Editing a nanobody against polygalacturonase

The surface this nanobody covers is a stretch of strands and adjoining loops on a flowering-plant polygalacturonase, where hydrophobic side chains lie among polar and charged ones. Every structure and binding outcome here comes from computation, not experiment.

Target sequence: MLLNILAFFWVLISLNLRPGKKRHHNIFPILFLCADSSTNVCIEDVYIESGDDLVAVKSGWDQYGIKMAQPSSNIIVRGVSGTTPTCSGVGIGSEMSGGIFNVTIEDLNVWDSAAGVRIKTDKGRGGYIANITVRHIVMERVKIPLRISTGSNDHPDERWDPKAIPIVKGISISDVICSNSTKAPRFQGIEEAPFSGLCMKNINILGLKSSAIWHCEFVSGSAGDVFPAPCPQLQNNISASSCSNI

Starting nanobody: QVQLQESGGGLVQAGGSLRLSCAASGGTFILYNMGWFRQAPGKEREFVAASGPFPDRTYYADSVRGRFTISRDNAKNTVYLEMNSLKPEDTAVYYCAATFRAGSKIRRPEYIDFWGQGTQVTVSS

Predicted complex (target, then binder):
């Protein structure tokens, strides 16, 4: 039995040695902070340089995570600074099969990284990601500032269930400044259960080429004061949607 | 590579007011936490106030809360400290500070990335 009680983790370090292709000329293990099937966790005031997500939130993988049904919840990630050339400042998932809800990410300063905030899943994960609040994010030279997408098609074995569709809803993102990114945000949902309740306010992604536009597929939500303008799927009236409380 | 230049220090009578300015060059100003520290003779450098990139993220030492106001003008790459109801114990060299770090440790001098040269504030009784 793993404890789901409050863990004010001083540092949750996972050593993850990646064989094969080198992405850096770095010989150190990949270190990151991970809240996995944990509740009432506060990760704050940390500085991390890593080749993996600086902070990760997870709750189990495919059928095994679904069966265990131990969510990660009531998690605060606050005051994180760092760089991860190949991964994200904060990553939620892709192992989210036990559920993830009530996560707050705030005061995140990320540079020279592949992404700022990334929420990742795919068919087979089941579970849910709900009630996620992201605010006060500062980024410089981040390839894709905000990413909510499928594409996590790795599975623990051949017995995963492709009909186990994750539910992703109720994600609020506000107060974001990004400079010198190369791509616009990418939001790619699932046709069978589109990502919904995506609420965005006061987001400024500066210095993008005019050809860099938001990518949206099987998502819906609302936006106010977002530059560059997001895709139409995210331009519903914010006062008339589930985003009224942002 | 951020460079910080303070101005506005001087001599003022107790109960008076003074406005400090800090012009920043280099780097991308709008991304930094900007702030003020001070150092009185024989004491350690201490936190006074900070302003993050977002308007609702301002921070004050307890000793100055309600008397000092930090603000920033992103168009001029400048941060200000309005000091009202000045007391003799406010006498110090005031330093502008900048960091790309987030979190509460920005109030600690050892986590500041860039310092200005300092400007003297003297409050006479």
């Amino acid at each position: 039995m793993l404890l789901n009680i409050l863990a004010f983790f001083w540092v949750l370090i996972s050593l993850n040695l990646r064989p094969g292709k080198k992405r850096h000329h770095n010989i150190f293990p990949i270190l990151f902070l991970c809240a996995d099937s944990s509740t009432n966790v506060c990760i704050e005031d940390v500085y991390i340089e890593s080749g993996d997500d600086l902070v990760a939130v997870k709750s189990g993988w495919d059928q095994y995570g679904i069966k265990m049904a131990q969510p990660s919840s009531n998690i605060i990630v606050r005051g994180v600074s760092g760089t991860t050339p190949t991964c994200s400042g904060v990553g939620i998932g892709s192992e989210m099969s036990g559920g993830i809800f009530n996560v707050t990410i705030e005061d995140l300063n990320v540079w020279d990284s592949a992404a700022g905030v990334r929420i990742k899943t795919d068919k087979g994960r089941g579970g849910y990601i709900a009630n996620i609040t992201v605010r006060h994010i500062v980024m410089e030279r981040v390839k894709i500032p905000l990413r909510i997408s499928t594409g996590s098609n790795d599975h623990p074995d051949e017995r995963w269930d492709p009909k186990a569709i994750p539910i992703v809803k109720g994600i609020s993102i506000s107060d974001v400044i990004c400079s010198n990114s190369t791509k616009a945000p990418r939001f790619q949902g699932i046709e069978e259960a589109p990502f919904s309740g995506l609420c965005m306010k006061n987001i400024n992604i500066l210095g993008l080429k005019s050809s860099a536009i938001w990518h949206c597929e099987f998502v819906s939500g609302s936006a106010g004061d977002v530059f560059p303008a997001p895709c139409p799927q995210l331009q519903n009236n914010i006062s008339a949607s589930s985003c009224s409380n942002i | 590579q951020v460079q910080l230049q303070e101005s506005g220090g001087g001599l003022v009578q107790a109960g008076g007011s003074l406005r400090l300015s800090c012009a920043a060059s280099g780097g991308t100003f709008i991304l930094y936490n900007m702030g003020w520290f001070r150092q009185a003779p024989g004491k350690e450098r201490e936190f006074v106030a900070a302003s993050g990139p977002f308007p609702d993220r301002t921070y004050y030492a307890d000793s100055v809360r309600g008397r000092f106001t930090i603000s920033r003008d992103n168009a001029k790459n400048t941060v200000y400290l309005e000091m009202n109801s000045l007391k003799p114990e406010d006498t110090a060299v005031y330093y502008c500070a900048a960091t790309f770090r987030a979190g509460s440790k920005i109030r600690r001098p050892e986590y500041i990335d860039f310092w200005g040269q300092g400007t003297q504030v003297t409050v006479s009784s």

Numbering is sequential along each chain, with no antibody scheme. Edits are always to the binder, in its loops CDR1, CDR2 and CDR3. Each round starts from the working design, the best so far, and only improvements are carried forward.

1. In CDR2, R57 forms a salt bridge with target D107 and rests on H136, near the like-charged R135; in CDR3, K105 grazes target D45. How do R57N and K105R affect the predicted favourability of binding? It is about unchanged. N57 only brushes the target, but R105 hydrogen-bonds to the D45 backbone and binder Y59 to D107, perhaps offsetting the lost bridge.

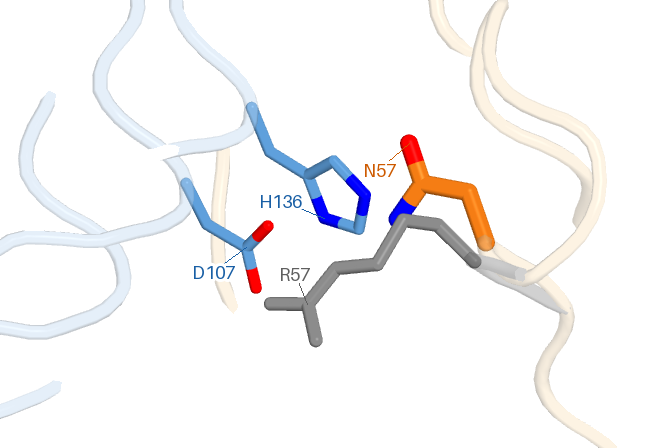
R57N near target D107 and H136, with the old binder laid onto the new pose (old side chain gray, new orange, target blue). The close-ups each come from a single predicted structure, whose polar contacts are dashed; the discussion ignores those that don't recur across predictions.

2. In CDR2, P53 touches target V138, and F54 lies across target H136, V138, D175 and I177. What is the expected affinity change for P53N with F54S? A large decrease. The variant cannot be placed reliably. Losing hydrophobic contact is a plausible cause, though neither edit can be singled out.

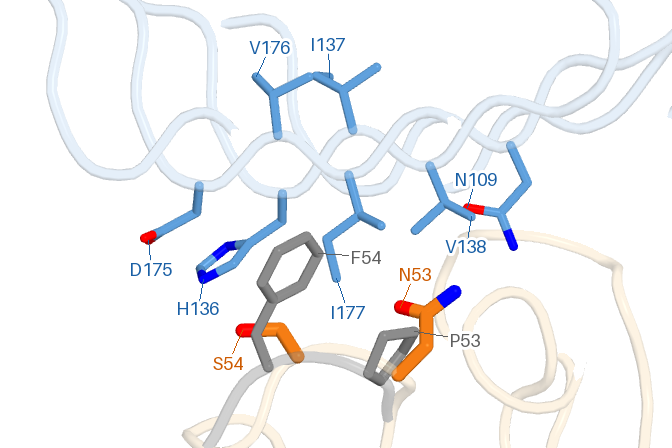
P53N and F54S laid onto the earlier pose, near target H136, V138 and I177.

3. In CDR3, F100 contacts target N109, W111 and V138, and its backbone hydrogen-bonds to N109. Is F100N predicted to bind better, worse or the same? Better, and it joins the working design. N100 keeps the backbone bond and the W111 contact, while binder G103 gains a backbone bond to target D107. A smaller, polar side chain may let the loop settle more comfortably.

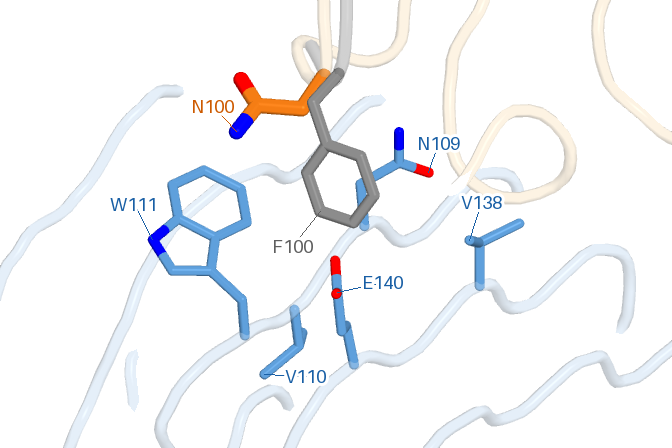
F100N beside target N109, W111 and V138.

4. Binder F54 now covers target H136 to V138 and D175 to I177; nearby, D56 hydrogen-bonds to H136 and sits close to the like-charged D175. Does F54M with D56Y reduce predicted affinity? Yes, sharply. No dependable pose emerges. Flexible methionine may replace a flat ring poorly, or tyrosine may not suit the aspartate's place.

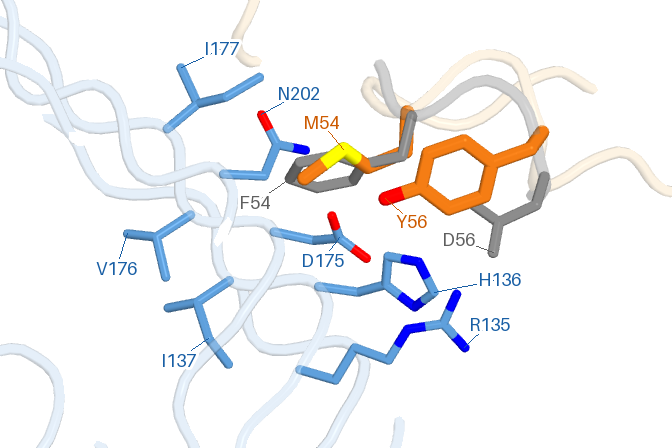
F54M and D56Y laid onto the earlier pose, near target R135, H136 and D175.

5. In CDR3, A102 nestles against target G79, D107 and N109, with a backbone hydrogen bond to S81. How does A102R affect the computed favourability of binding? It goes far down. Arginine keeps the packing and adds a salt bridge to D107, but the S81 bond disappears, as does one from binder T28 to target E140. Its bulk probably shifts the loop.

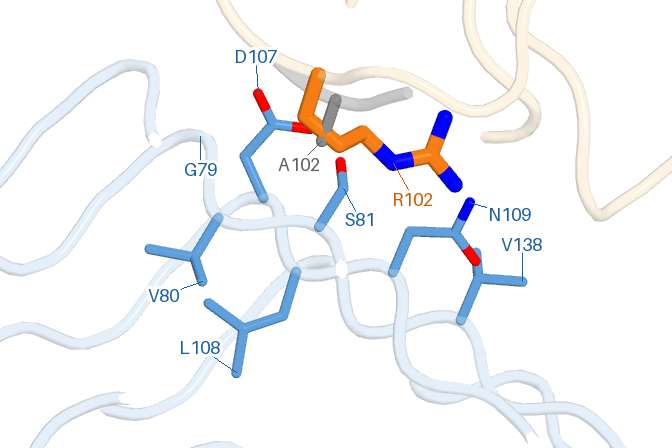
A102R among target G79, S81, D107 and N109.

6. In CDR1, L31 leans on target V138 and E140, while binder K105 hardly reaches target D45. What affinity change is expected from L31I with K105G? An increase, so both are kept. I31 contacts target W111, V138, M139 and E140, and its backbone hydrogen-bonds to N109; G105 has no lasting contact. Isoleucine's shape may fit better, although glycine's flexibility could also contribute.

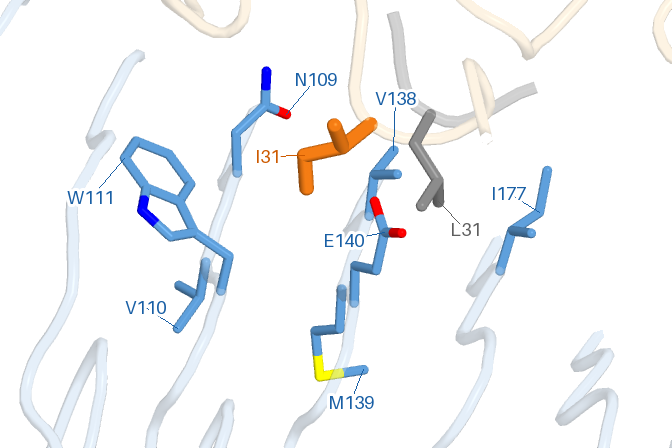
L31I with target N109, W111, V138, M139 and E140.

7. Also in CDR1, I30 rests on target V138 and I177. Is I30V modelled to bind better, worse or the same as the working design? About the same. Valine keeps both contacts and adds target E140, suggesting that isoleucine's extra carbon is dispensable.

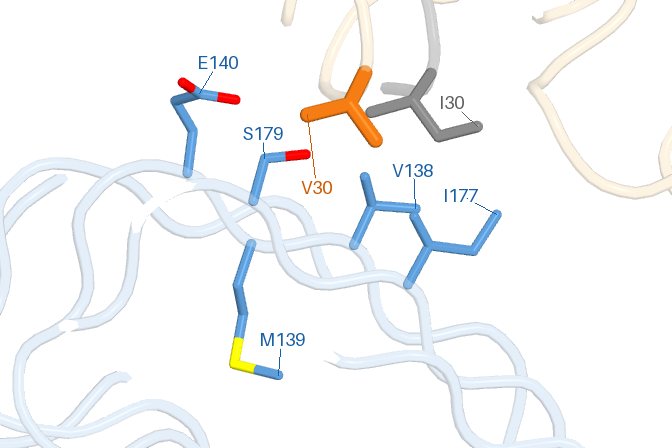
I30V near target V138, E140 and I177.

8. Binder D56 forms a salt bridge with target R135 and a hydrogen bond with H136, close to D175. Does D56Y alone reduce predicted affinity? Yes, greatly. Tyrosine finds no stable partner, and binder I31 loses target W111 and M139. The aspartate's polar bonds apparently outweigh any repulsion from D175.

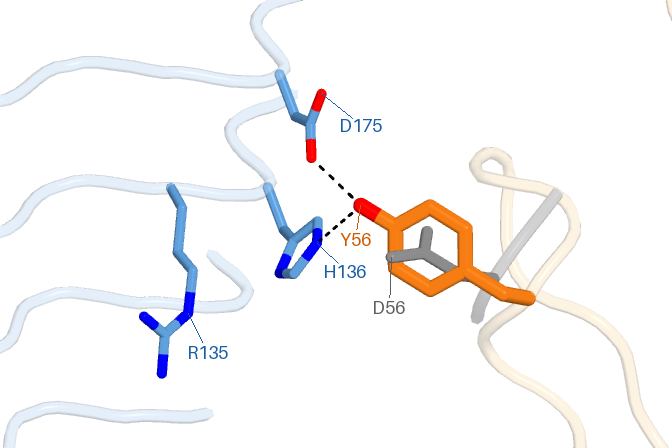
D56Y near target R135, H136 and D175.

9. Binder P53 sits against target V138 and I177. How does P53W affect the predicted favourability of binding? It goes up, and the edit is carried forward. W53 touches only I177, and binder F54 loses target I137, so the contacts do not explain the gain. The broad ring might bury more hydrophobic surface.

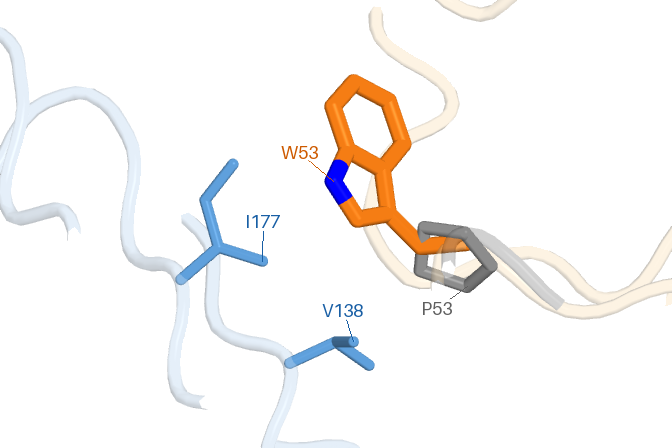
P53W beside target V138 and I177.

10. Binder I31 spans target W111 and V138 to E140, while W53 meets target I177. What is the expected affinity change for the reversions I31L and W53P? A decrease. L31 keeps the backbone bond to target N109 but loses M139 and E140, and P53 touches V138 instead of I177. Either change could account for the drop.

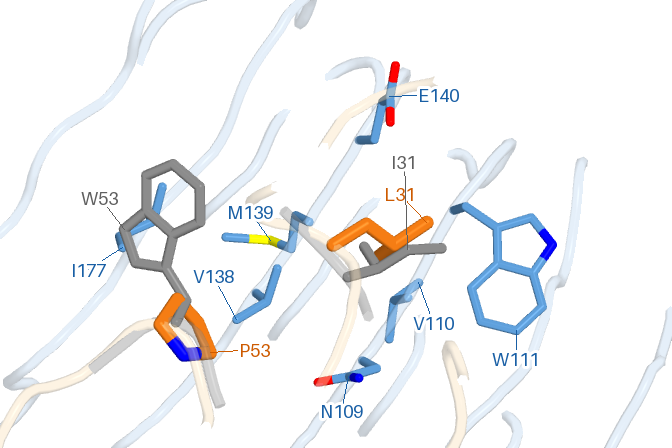
I31L and W53P with target W111, V138, M139, E140 and I177.

11. The binder's Y111, in CDR3, has no regular contact with the target. Is Y111F predicted to bind better, worse or the same? Much the same. F111 reaches target N16. Binder G103 gains a backbone bond to target D107 while binder N100 loses one to target S81, changes that may cancel.

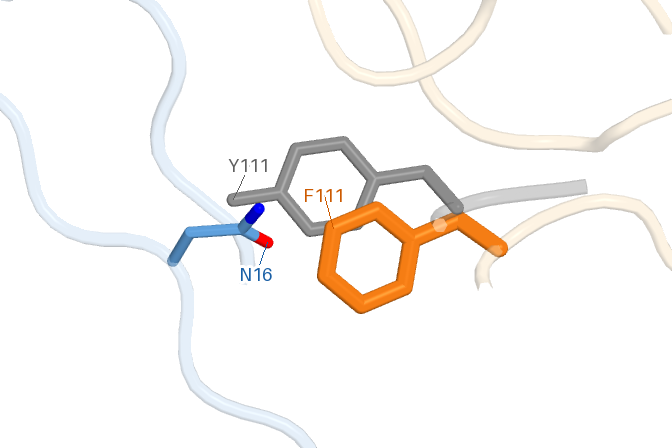
Y111F beside target N16.

12. In CDR1, F29 also lacks a consistent target partner. Does F29L reduce computed affinity? No, it leaves it about as is. Leucine makes no lasting contact either, so this position probably contributes little directly.

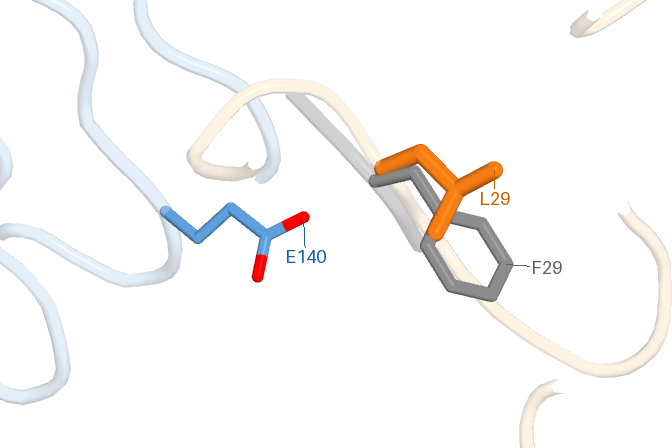
F29L shown with target E140.

13. In CDR1, T28 touches target E140; binder F54 covers target H136, V138 and D175 to I177. How do T28Q and F54N affect the modelled favourability of binding? It falls steeply. The variant has no trustworthy pose. Replacing F54 is the common thread with rounds 2 and 4, but T28Q may share the responsibility.

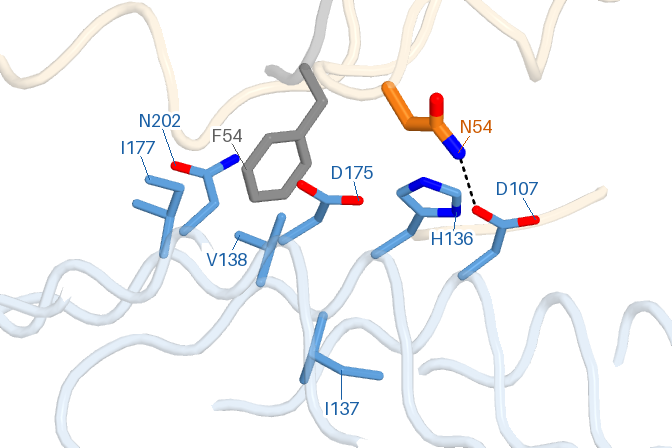
F54N shown with target H136, V138, D175 and I177.

14. Binder R57 pairs with target D107 and rests on H136; binder N100 touches target W111, with backbone bonds to S81 and N109. What affinity change is expected from R57Y with N100V? A decrease. Y57 contacts D107 and H136 without a salt bridge, and V100 loses the S81 bond. Either loss may matter.

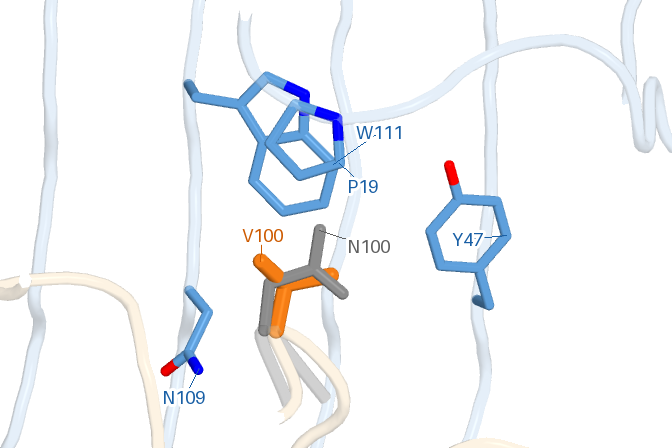
N100V near target Y47, N109 and W111.

15. The ring of binder F54 lies over target H136, V138, D175, V176 and I177. Is F54L predicted to bind better, worse or the same? Far worse. Leucine keeps all but V176, and binder I31 loses V138. These modest changes hardly explain so large a drop, but the site seems to need the ring's size and flatness as well as its hydrophobicity.

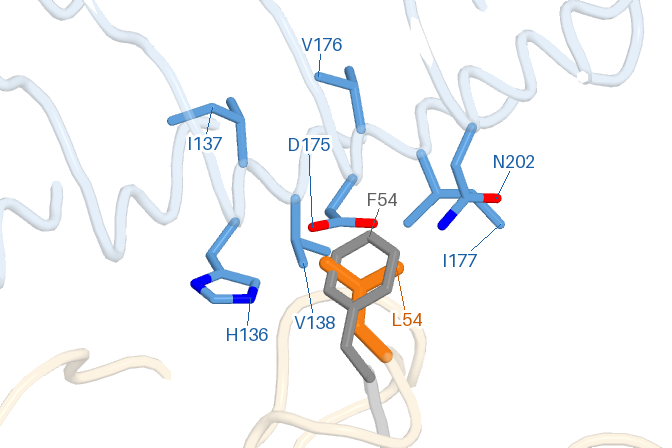
F54L with target H136, V138, V176 and I177.

16. Binder R57 bridges to target D107 and leans on H136. Does R57N alone reduce predicted affinity? No, it stays about level. N57 keeps the H136 contact, and binder T28 now hydrogen-bonds to target E140. As in round 1, the bridge looks dispensable, perhaps because pairing charges costs them their contact with water.

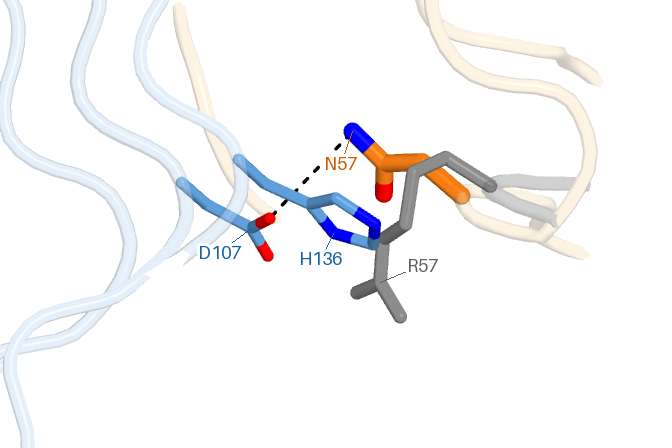
R57N beside target D107 and H136.

17. Binder W53 rests on target I177. How does W53R affect the computed favourability of binding? It goes far down. No reliable pose is found, so contacts cannot be read, but a charged group probably suits this hydrophobic spot poorly.

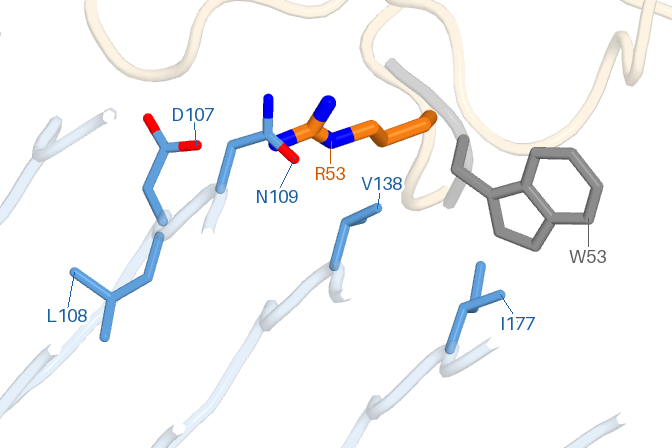
W53R shown with target V138 and I177.

The best design comes from round 9. It carries L31I, P53W, F100N and K105G, has a confidently modelled interface, and is predicted to bind far better than the start.

Final nanobody: QVQLQESGGGLVQAGGSLRLSCAASGGTFIIYNMGWFRQAPGKEREFVAASGWFPDRTYYADSVRGRFTISRDNAKNTVYLEMNSLKPEDTAVYYCAATNRAGSGIRRPEYIDFWGQGTQVTVSS

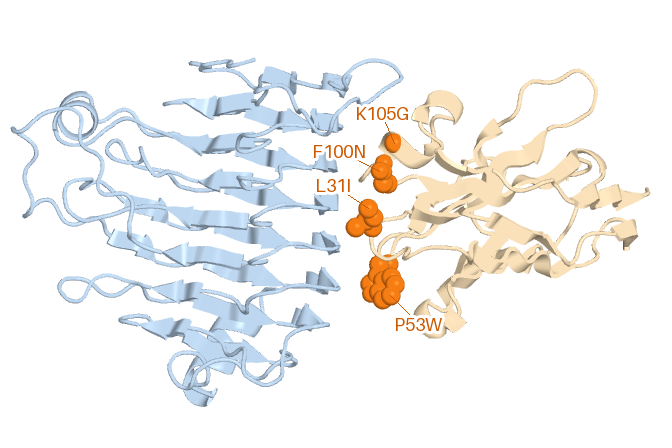
The final complex, with the target pale blue, the binder pale orange and side chains that differ from the start as orange spheres.

The predictions favor hydrophobic cover around target V138 and I177: phenylalanine at binder position 54, tryptophan at 53 and probably isoleucine at 31, though that was never tested alone. At the patch's edge, they favor aspartate at 56, facing target R135 and H136. In CDR3, they favor asparagine at 100 and a small alanine at 102, whose backbones bond to the target strands at S81 and N109.

Binder positions 29, 30 and 111 tolerate conservative edits, and 57 accepts asparagine. The changes to avoid are replacing the ring at 54, even with leucine, putting tyrosine at 56, and placing arginine at 53 or 102, where even the new salt bridge from 102 does not rescue predicted binding.